# Minibinder design against a Spirochaetota anti-sigma factor antagonist

Target, the anti-sigma factor antagonist from Spirochaetota bacterium: MVTVENNTITLHCEKATPDDKVEVEYAVERLLLSGATVIYFDLSKTIYLPSTLMGYLMWKKQDLQKKGKDIQIIAISSSLRKVFEETRLIEFFGIK

Starting minibinder: MSIEALLNRAFYRVVQRGGSGSRSSSANEAILRLLERLKRELERRAEYDPSARHKLVFVDYLLEFMRSQ

Predicted complex (target, then binder):
């Protein structure tokens, strides 16, 4: 399940699926249509992202940046943080 | 085995390489060969599958990361 509040998309699933990618894509497009310039992701409950969702987030961040917009991950689980640290995805997404 | 499964395998091999502290050149070469295979297959699919284009961004990132190590 995916929810949206204050330009923030929250994934409530522990292990994200390709179906969650569909919900994420819809949420991103809805926020952009409403005028959002930065879209935030809360991944604090999620320990696994499928490669298709990872690829989408990376692709969309780059696409939005070309348009003066952005995607930022503002919260991340300890398990997913460890994975991101090992591959320098912390730096890619600017995660503190 | 599907492209999704192969890419997940490649990604977690990259992760385990950094996390375990082991950096065998033969293991790195195996990961690179897998990522290069994935890249070629995704390039073929990108004409008709938009998600292949998204996954290519991830594969290219992992290739650059591995080559910079």
């Amino acid at each position: 399940m995916v929810t949206v509040e204050n330009n923030t998309i929250t994934l409530h699933c522990e292990k994200a699926t390709p179906d969650d990618k569909v919900e994420v894509e819809y949420a991103v497009e809805r926020l952009l249509l409403s005028g959002a310039t930065v879209i935030y992701f809360d991944l604090s409950k999620t320990i696994y992202l499928p490669s298709t969702l990872m690829g989408y987030l990376m692709w969309k961040k780059q696409d939005l940046q070309k348009k003066g917009k952005d995607i930022q991950i503002i919260a991340i689980s300890s398990s997913l943080r460890k994975v991101f640290e090992e591959t320098r995805l912390i730096e890619f997404f600017g995660i503190k | 085995m599907s492209i999704e499964a192969l890419l997940n395998r490649a990604f977690y091999r990259v992760v385990q390489r950094g996390g375990s502290g082991s950096r065998s050149s033969s293991a790195n070469e195996a990961i690179l060969r897998l990522l290069e295979r994935l890249k070629r297959e995704l390039e073929r699919r990108a004409e008709y599958d938009p998600s292949a284009r998204h996954k290519l961004v991830f594969v290219d990132y992992l290739l650059e990361f591995m080559r910079s190590q």

All structures and binding effects described here are computed, not measured.

## 1. Val15→Tyr, Gly18→Arg, Phe65→Lys

The starting design is the first reference. On its helix 1, Val15 rests against target Val83 and Glu86, and Gly18 grazes Glu86; on helix 3, Phe65 lies against target Thr87 and Arg88. The variant scores far below the reference. No reliable binding mode emerges, and the three mutations' effects cannot be separated.

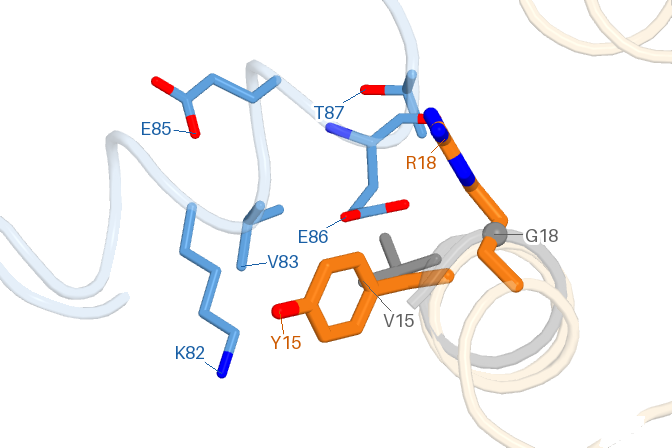
Val15→Tyr and Gly18→Arg overlaid on the reference pose near target Val83 and Glu86, with old side chains gray, new ones orange and target residues blue. These views use one predicted model apiece and draw its polar contacts as dashes; the text counts only contacts that most of the models share.

## 2. Tyr61→Ile

Binder Tyr61, on helix 3, contacts target Met58, Thr87, Leu89 and Phe92 and hydrogen-bonds to the backbone of Thr87 and Arg88. Predicted affinity decreases sharply, and the binder's placement becomes uncertain. Isoleucine is hydrophobic too, but probably lacks the reach and hydroxyl this site needs.

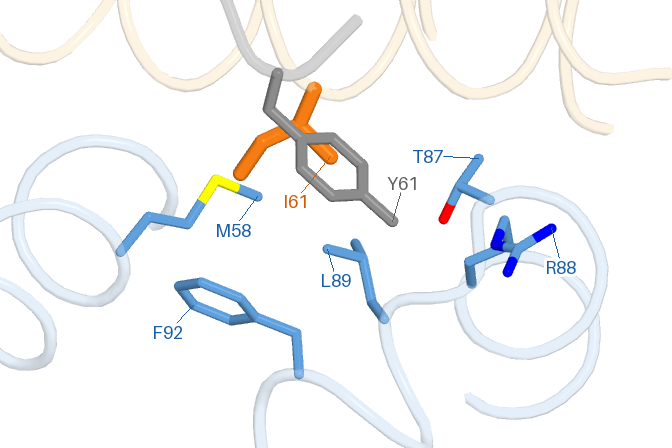
Tyr61→Ile among target Met58, Thr87, Arg88, Leu89 and Phe92.

## 3. Phe65→Arg

This mutation alone replaces the ring covering target Thr87 and Arg88. The result is a large predicted loss, with no dependable pose. Losing the flat aromatic surface is a likely cause, perhaps compounded by a positive charge beside Arg88.

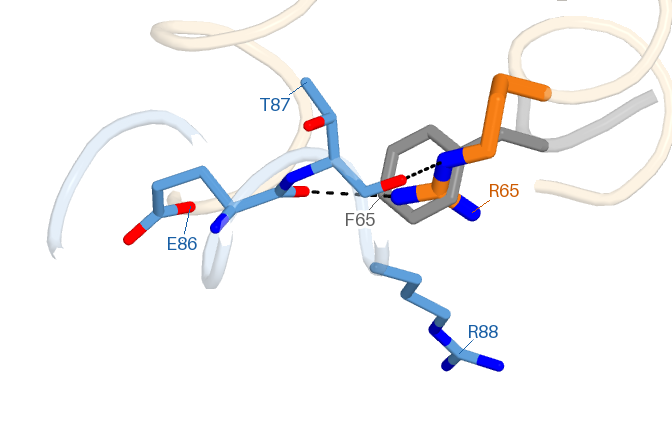
Phe65→Arg beside target Glu86, Thr87 and Arg88.

## 4. Asn8→Asp

Binder Asn8, on helix 1, hydrogen-bonds to target Tyr48 and to both the side chain and backbone of Ser51. The variant scores about level with the reference, which stays. Similarly shaped aspartate keeps all these bonds, though binder Glu4 loses one to the target's Thr52 backbone.

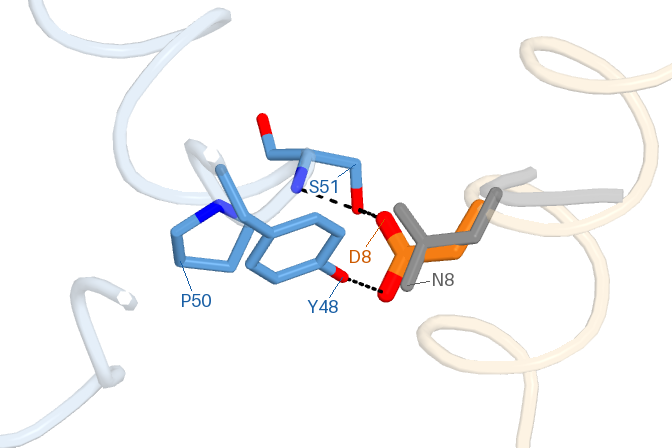
Asn8→Asp beside target Tyr48, Pro50 and Ser51.

## 5. Glu4→Gln

Early in helix 1, binder Glu4 hydrogen-bonds to target Ser51 and the Thr52 backbone, and also leans on Thr52. By the score, the variant is far inferior. The binder adopts a different pose, with Gln4 bonding to the backbone of target Glu86. The carboxylate may help orient this design.

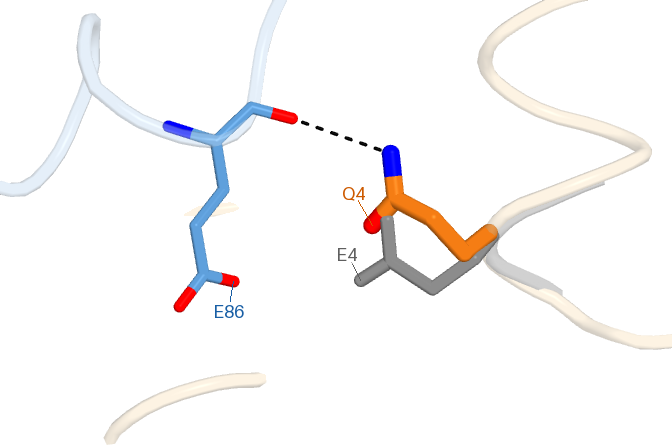
Glu4→Gln with target Glu86, the old binder overlaid on the new pose.

## 6. His54→Gln

Binder His54, on helix 3, sits against target Gly55, Tyr56 and Trp59. Predicted affinity increases, and this variant becomes the reference. Gln54 keeps the two aromatic contacts and adds a hydrogen bond to target Lys21, plausibly because its flexible amide can reach the lysine. Binder Glu4 also trades its bond to the target's Thr52 backbone for one from its own backbone to Ser51.

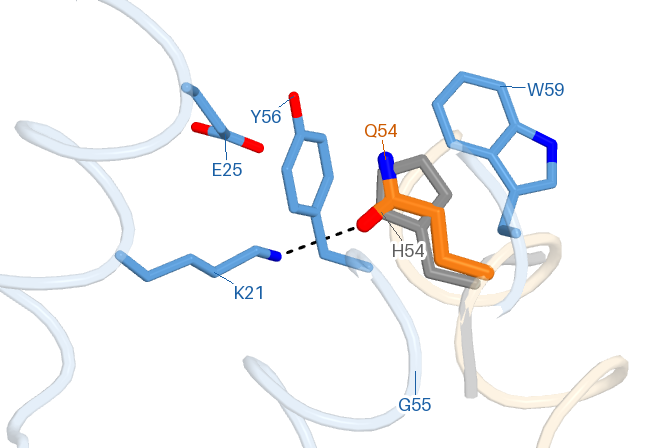
His54→Gln near target Lys21, Tyr56 and Trp59.

## 7. Phe11→Ala

From helix 1, binder Phe11 presses on target Val83, Thr87 and Leu89. The variant falls far below the reference in score and has no well-defined binding mode. A methyl group presumably leaves this largely hydrophobic patch unfilled.

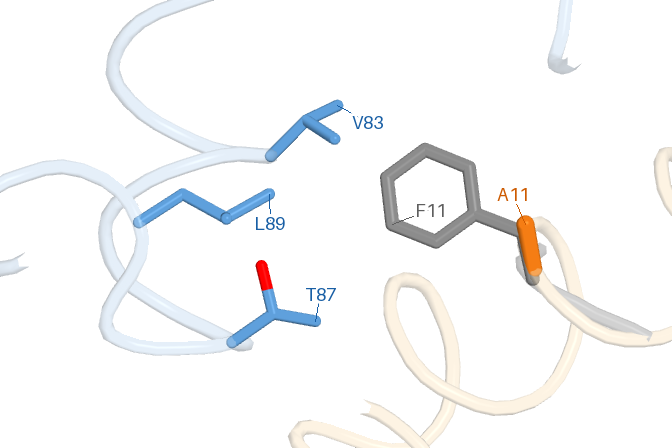
Phe11→Ala overlaid on the reference pose, with target Val83, Thr87 and Leu89.

## 8. Asn8→Asp, Arg17→Phe, Gly18→Ala

In the reference, binder Asn8 bonds to target Tyr48 and touches Ser51, while Arg17 and Gly18, further along helix 1, only brush Glu86. Together the mutations give a predicted gain, and all three are carried forward. Asp8 bonds to Tyr48 and to Ser51's side chain and backbone, Ala18 rests on Glu86, and Phe17 makes no consistent target contact. Alanine may also steady the helix, but no single mutation can be credited.

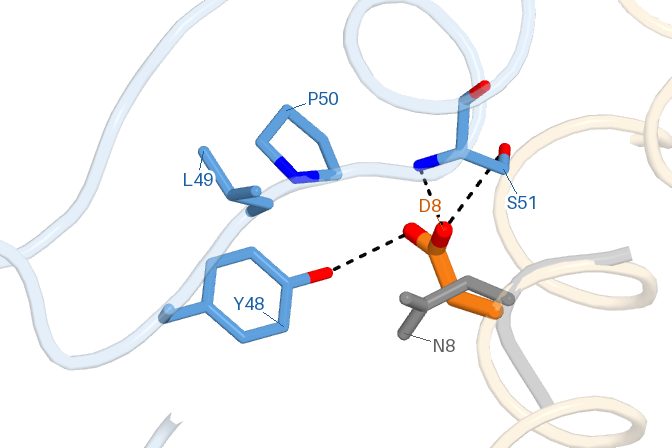
Asn8→Asp beside target Tyr48, Leu49, Pro50 and Ser51.

## 9. Phe65→Asp

The ring against target Thr87 and Arg88 gives way to a short acidic side chain. Predicted affinity decreases steeply. Asp65 hardly reaches either residue, and binder Glu4 slips off target Thr52. A charge complementary to Arg88 apparently cannot replace the ring's packing.

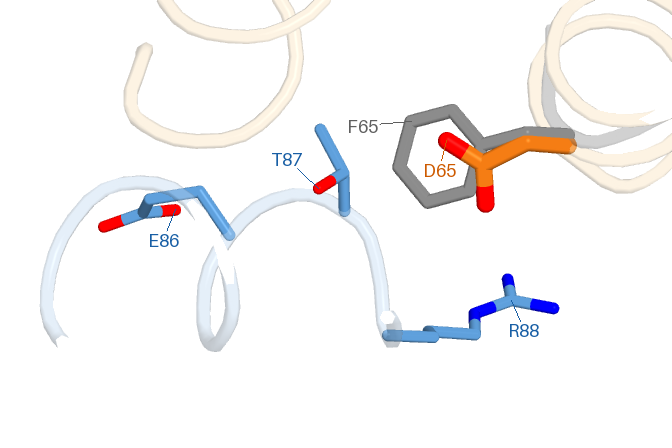
Phe65→Asp beside target Thr87 and Arg88.

## 10. Asp8→Asn

Binder Asp8, bonded to target Tyr48 and Ser51, reverts to its starting identity. The score is essentially unchanged, and the reference keeps Asp8. Asn8 holds Tyr48 and the Ser51 backbone, losing only the bond to the serine side chain. This suggests variant 8 owes its gain mainly to position 17, position 18 or both.

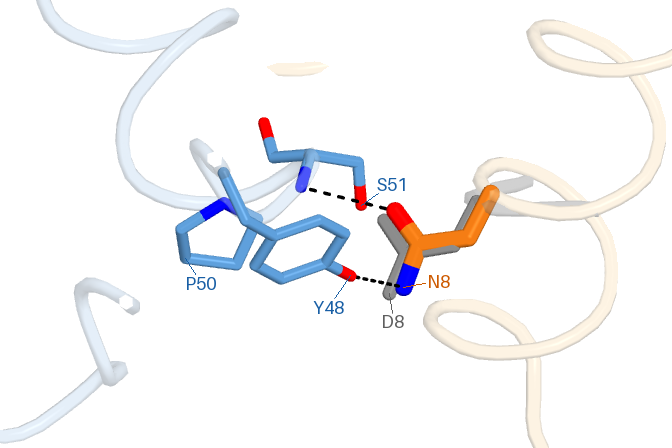
Asp8→Asn beside target Tyr48 and Ser51.

## 11. Phe11→Asp, Val15→Met, Tyr61→Gln

Binder Phe11 contacts target Val83 and Leu89, and Val15 contacts Val83 and Glu86. Tyr61 meets target Met58, Leu89 and Phe92 while bonding to the Thr87 and Arg88 backbone. A large predicted loss follows, with no credible pose. Swapping two rings for polar groups probably strips the hydrophobic center of the interface, though individual effects are unresolved.

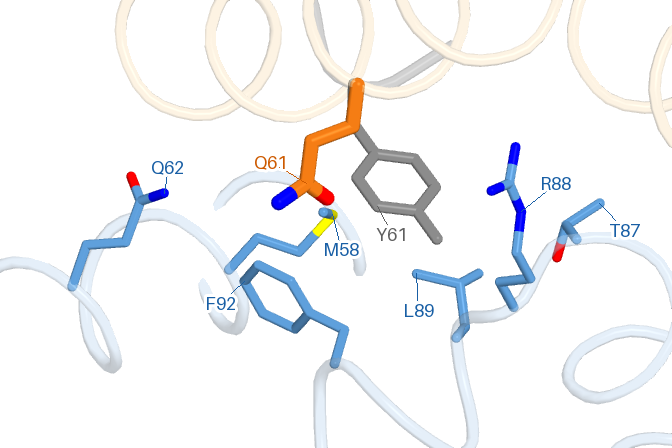
Tyr61→Gln overlaid on the reference pose, with target Met58, Thr87, Arg88, Leu89 and Phe92.

## 12. Gln54→Leu

Binder Gln54 bonds to target Lys21 and lies along Tyr56 and Trp59. The leucine variant is much inferior by the score. Leu54 touches target Gly55, Tyr56 and Trp59 but cannot bond to Lys21, so nonpolar contact alone seems insufficient. Elsewhere, binder Glu4 loses its contacts with target Ser51 and Thr52, and Asp8 loses a bond to Ser51.

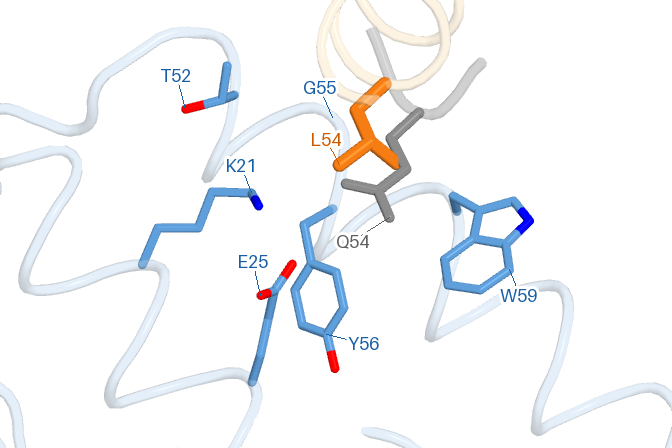
Gln54→Leu near target Lys21, Gly55, Tyr56 and Trp59.

## 13. Glu4→Gln, Leu7→Glu, Phe65→Arg

On helix 1, binder Glu4 touches target Ser51 and Thr52, and Leu7 rests on Ser51; Phe65 covers target Thr87 and Arg88. The combination scores far below the reference and cannot be placed reliably. Gln4 and Arg65 each caused large predicted losses alone, so little can be inferred about Glu7.

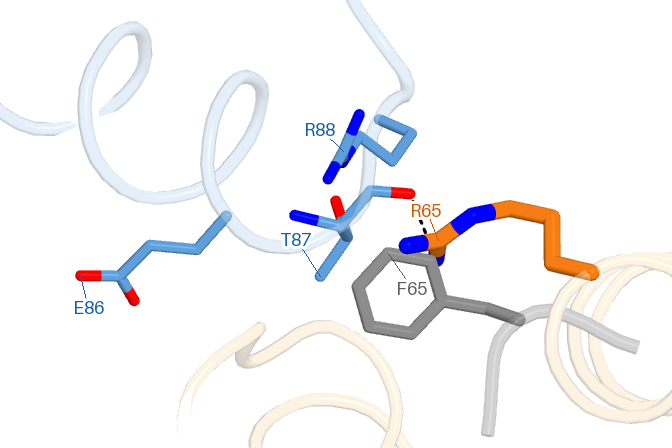
Phe65→Arg with target Glu86, Thr87 and Arg88.

## 14. Phe11→Leu

An aliphatic side chain replaces the ring against target Val83 and Leu89. Predicted affinity decreases greatly. Leu11 only skims target Val83 and Thr87, suggesting that hydrophobicity without enough bulk falls short. Binder Tyr61 gains contact with Thr87, while Glu4 loses its backbone bond to target Ser51.

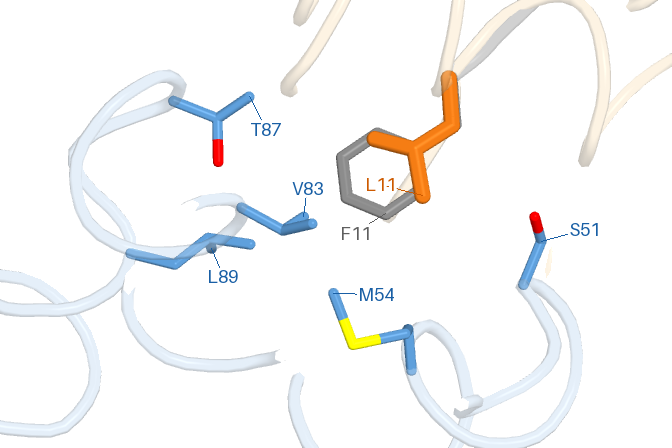
Phe11→Leu near target Val83, Thr87 and Leu89.

## 15. Phe11→Trp

The same ring against target Val83 and Leu89 is now enlarged to an indole. This variant scores above the reference and replaces it. Trp11 keeps both contacts, adds target Met54 and hydrogen-bonds to the Leu49 backbone. The indole probably fills the site better while supplying an NH donor. Binder Phe65 gains contact with target Glu86, although Glu4 lets go of Ser51 and Thr52.

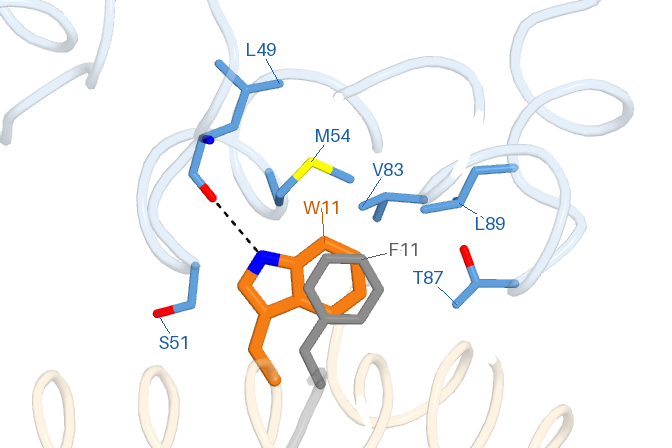
Phe11→Trp among target Leu49, Met54, Val83 and Leu89.

## 16. Arg23→Ala, Lys55→Arg, Phe65→Met

Binder Arg23, in a loop, grazes target Glu86, and Lys55, on helix 3, grazes Thr52. Phe65 spans target Glu86, Thr87 and Arg88. The outcome is a large predicted loss. Ala23 has no lasting target contact, Arg55 touches and bonds to Thr52, and Met65 retains only Thr87 and Arg88. Binder Trp11 and Val15 gain some packing, but Trp11 and Tyr61 lose bonds to the target backbone at Leu49 and Leu89, respectively. Those bonds may outweigh the additions; which mutation is responsible is unclear.

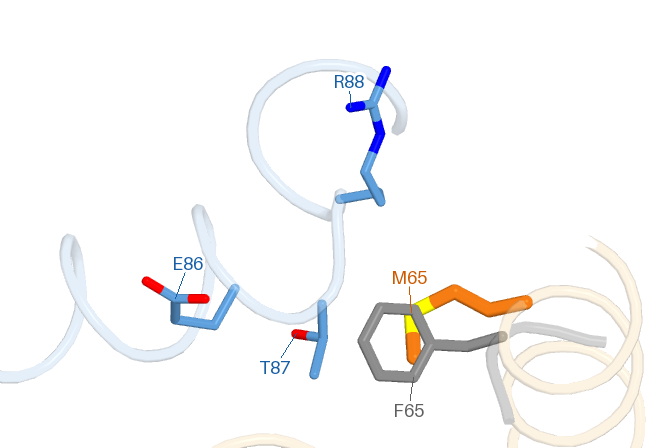
Phe65→Met beside target Glu86, Thr87 and Arg88.

## 17. Tyr61→Thr

Binder Tyr61 now bonds to the backbone of target Thr87, Arg88 and Leu89 while contacting Met58, Leu89 and Phe92. With threonine, the score drops far below the reference and no clear pose remains. A hydroxyl on so short a side chain probably cannot reach that backbone, and the ring's packing is gone.

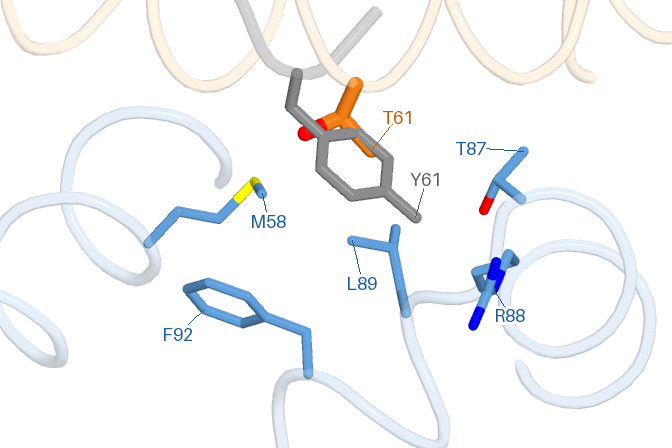
Tyr61→Thr among target Met58, Thr87, Arg88, Leu89 and Phe92.

## 18. Phe58→Gln

Binder Phe58, on helix 3, lies over target Ser51, Met54 and Met58. The variant proves far inferior by the score. Gln58 bonds to the Ser51 backbone and touches Ser51, Gly55 and Met58, but misses Met54. Binder Trp11 and Tyr61 each lose a bond to the target backbone, and Phe65 leaves target Glu86. The ring likely suits the methionines better and helps seat its neighbors.

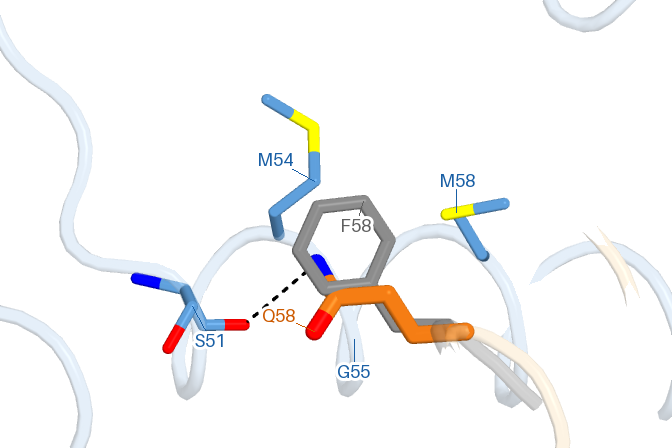
Phe58→Gln near target Ser51, Met54, Gly55 and Met58.

## 19. Gly19→Tyr, Gln54→Phe, Val57→Asp

Binder Gly19, on helix 1, brushes target Glu86. On helix 3, Gln54 engages target Lys21, Tyr56 and Trp59, and Val57 sits against Met58 and Trp59. Predicted affinity decreases drastically, leaving no trustworthy pose. Losing the Lys21 bond and putting a charge against hydrophobic residues are both plausible causes, though neither is isolated here.

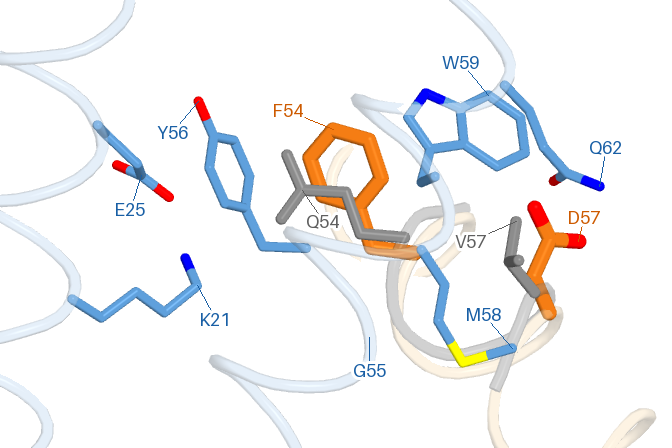
Gln54→Phe and Val57→Asp overlaid on the reference pose, with target Lys21, Tyr56, Met58 and Trp59.

## Final design

The best design is variant 15, carrying Asn8→Asp, Phe11→Trp, Arg17→Phe, Gly18→Ala and His54→Gln. It scores far above the start, and its interface is predicted with confidence.

Final sequence: MSIEALLDRAWYRVVQFAGSGSRSSSANEAILRLLERLKRELERRAEYDPSARQKLVFVDYLLEFMRSQ

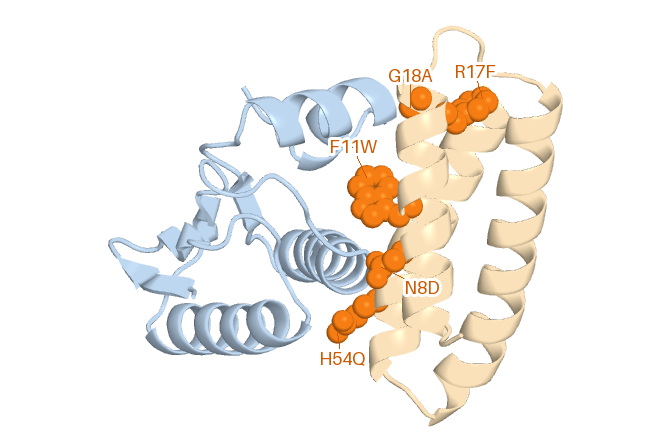
The final complex, with the target pale blue, the binder pale orange and side chains that differ from the start as orange spheres.

## What the target wants

The predictions favor four aromatic binder residues at the heart of the interface. Trp11 covers target Met54, Val83 and Leu89 and bonds to the Leu49 backbone. Phe58 lies on the target's Met54 and Met58. Tyr61 combines hydrophobic packing with bonds to the target backbone from Thr87 to Leu89, and Phe65 covers target Glu86 to Arg88.

Around this core, the predictions favor hydrogen-bond acceptors: glutamine at binder position 54 for target Lys21, and either aspartate or asparagine at position 8 near target Ser51. Binder Leu7, Val15, Ala18 and Val57 supply further packing, and Ser68 bonds to target Arg88, though their individual contributions are untested.

The predictions argue against smaller or nonaromatic replacements for the four rings, either charge at binder position 65, leucine at 54 and, at least in the starting design, glutamine at 4. A new hydrogen bond is not expected to pay off if it costs aromatic packing or existing bonds to the target backbone.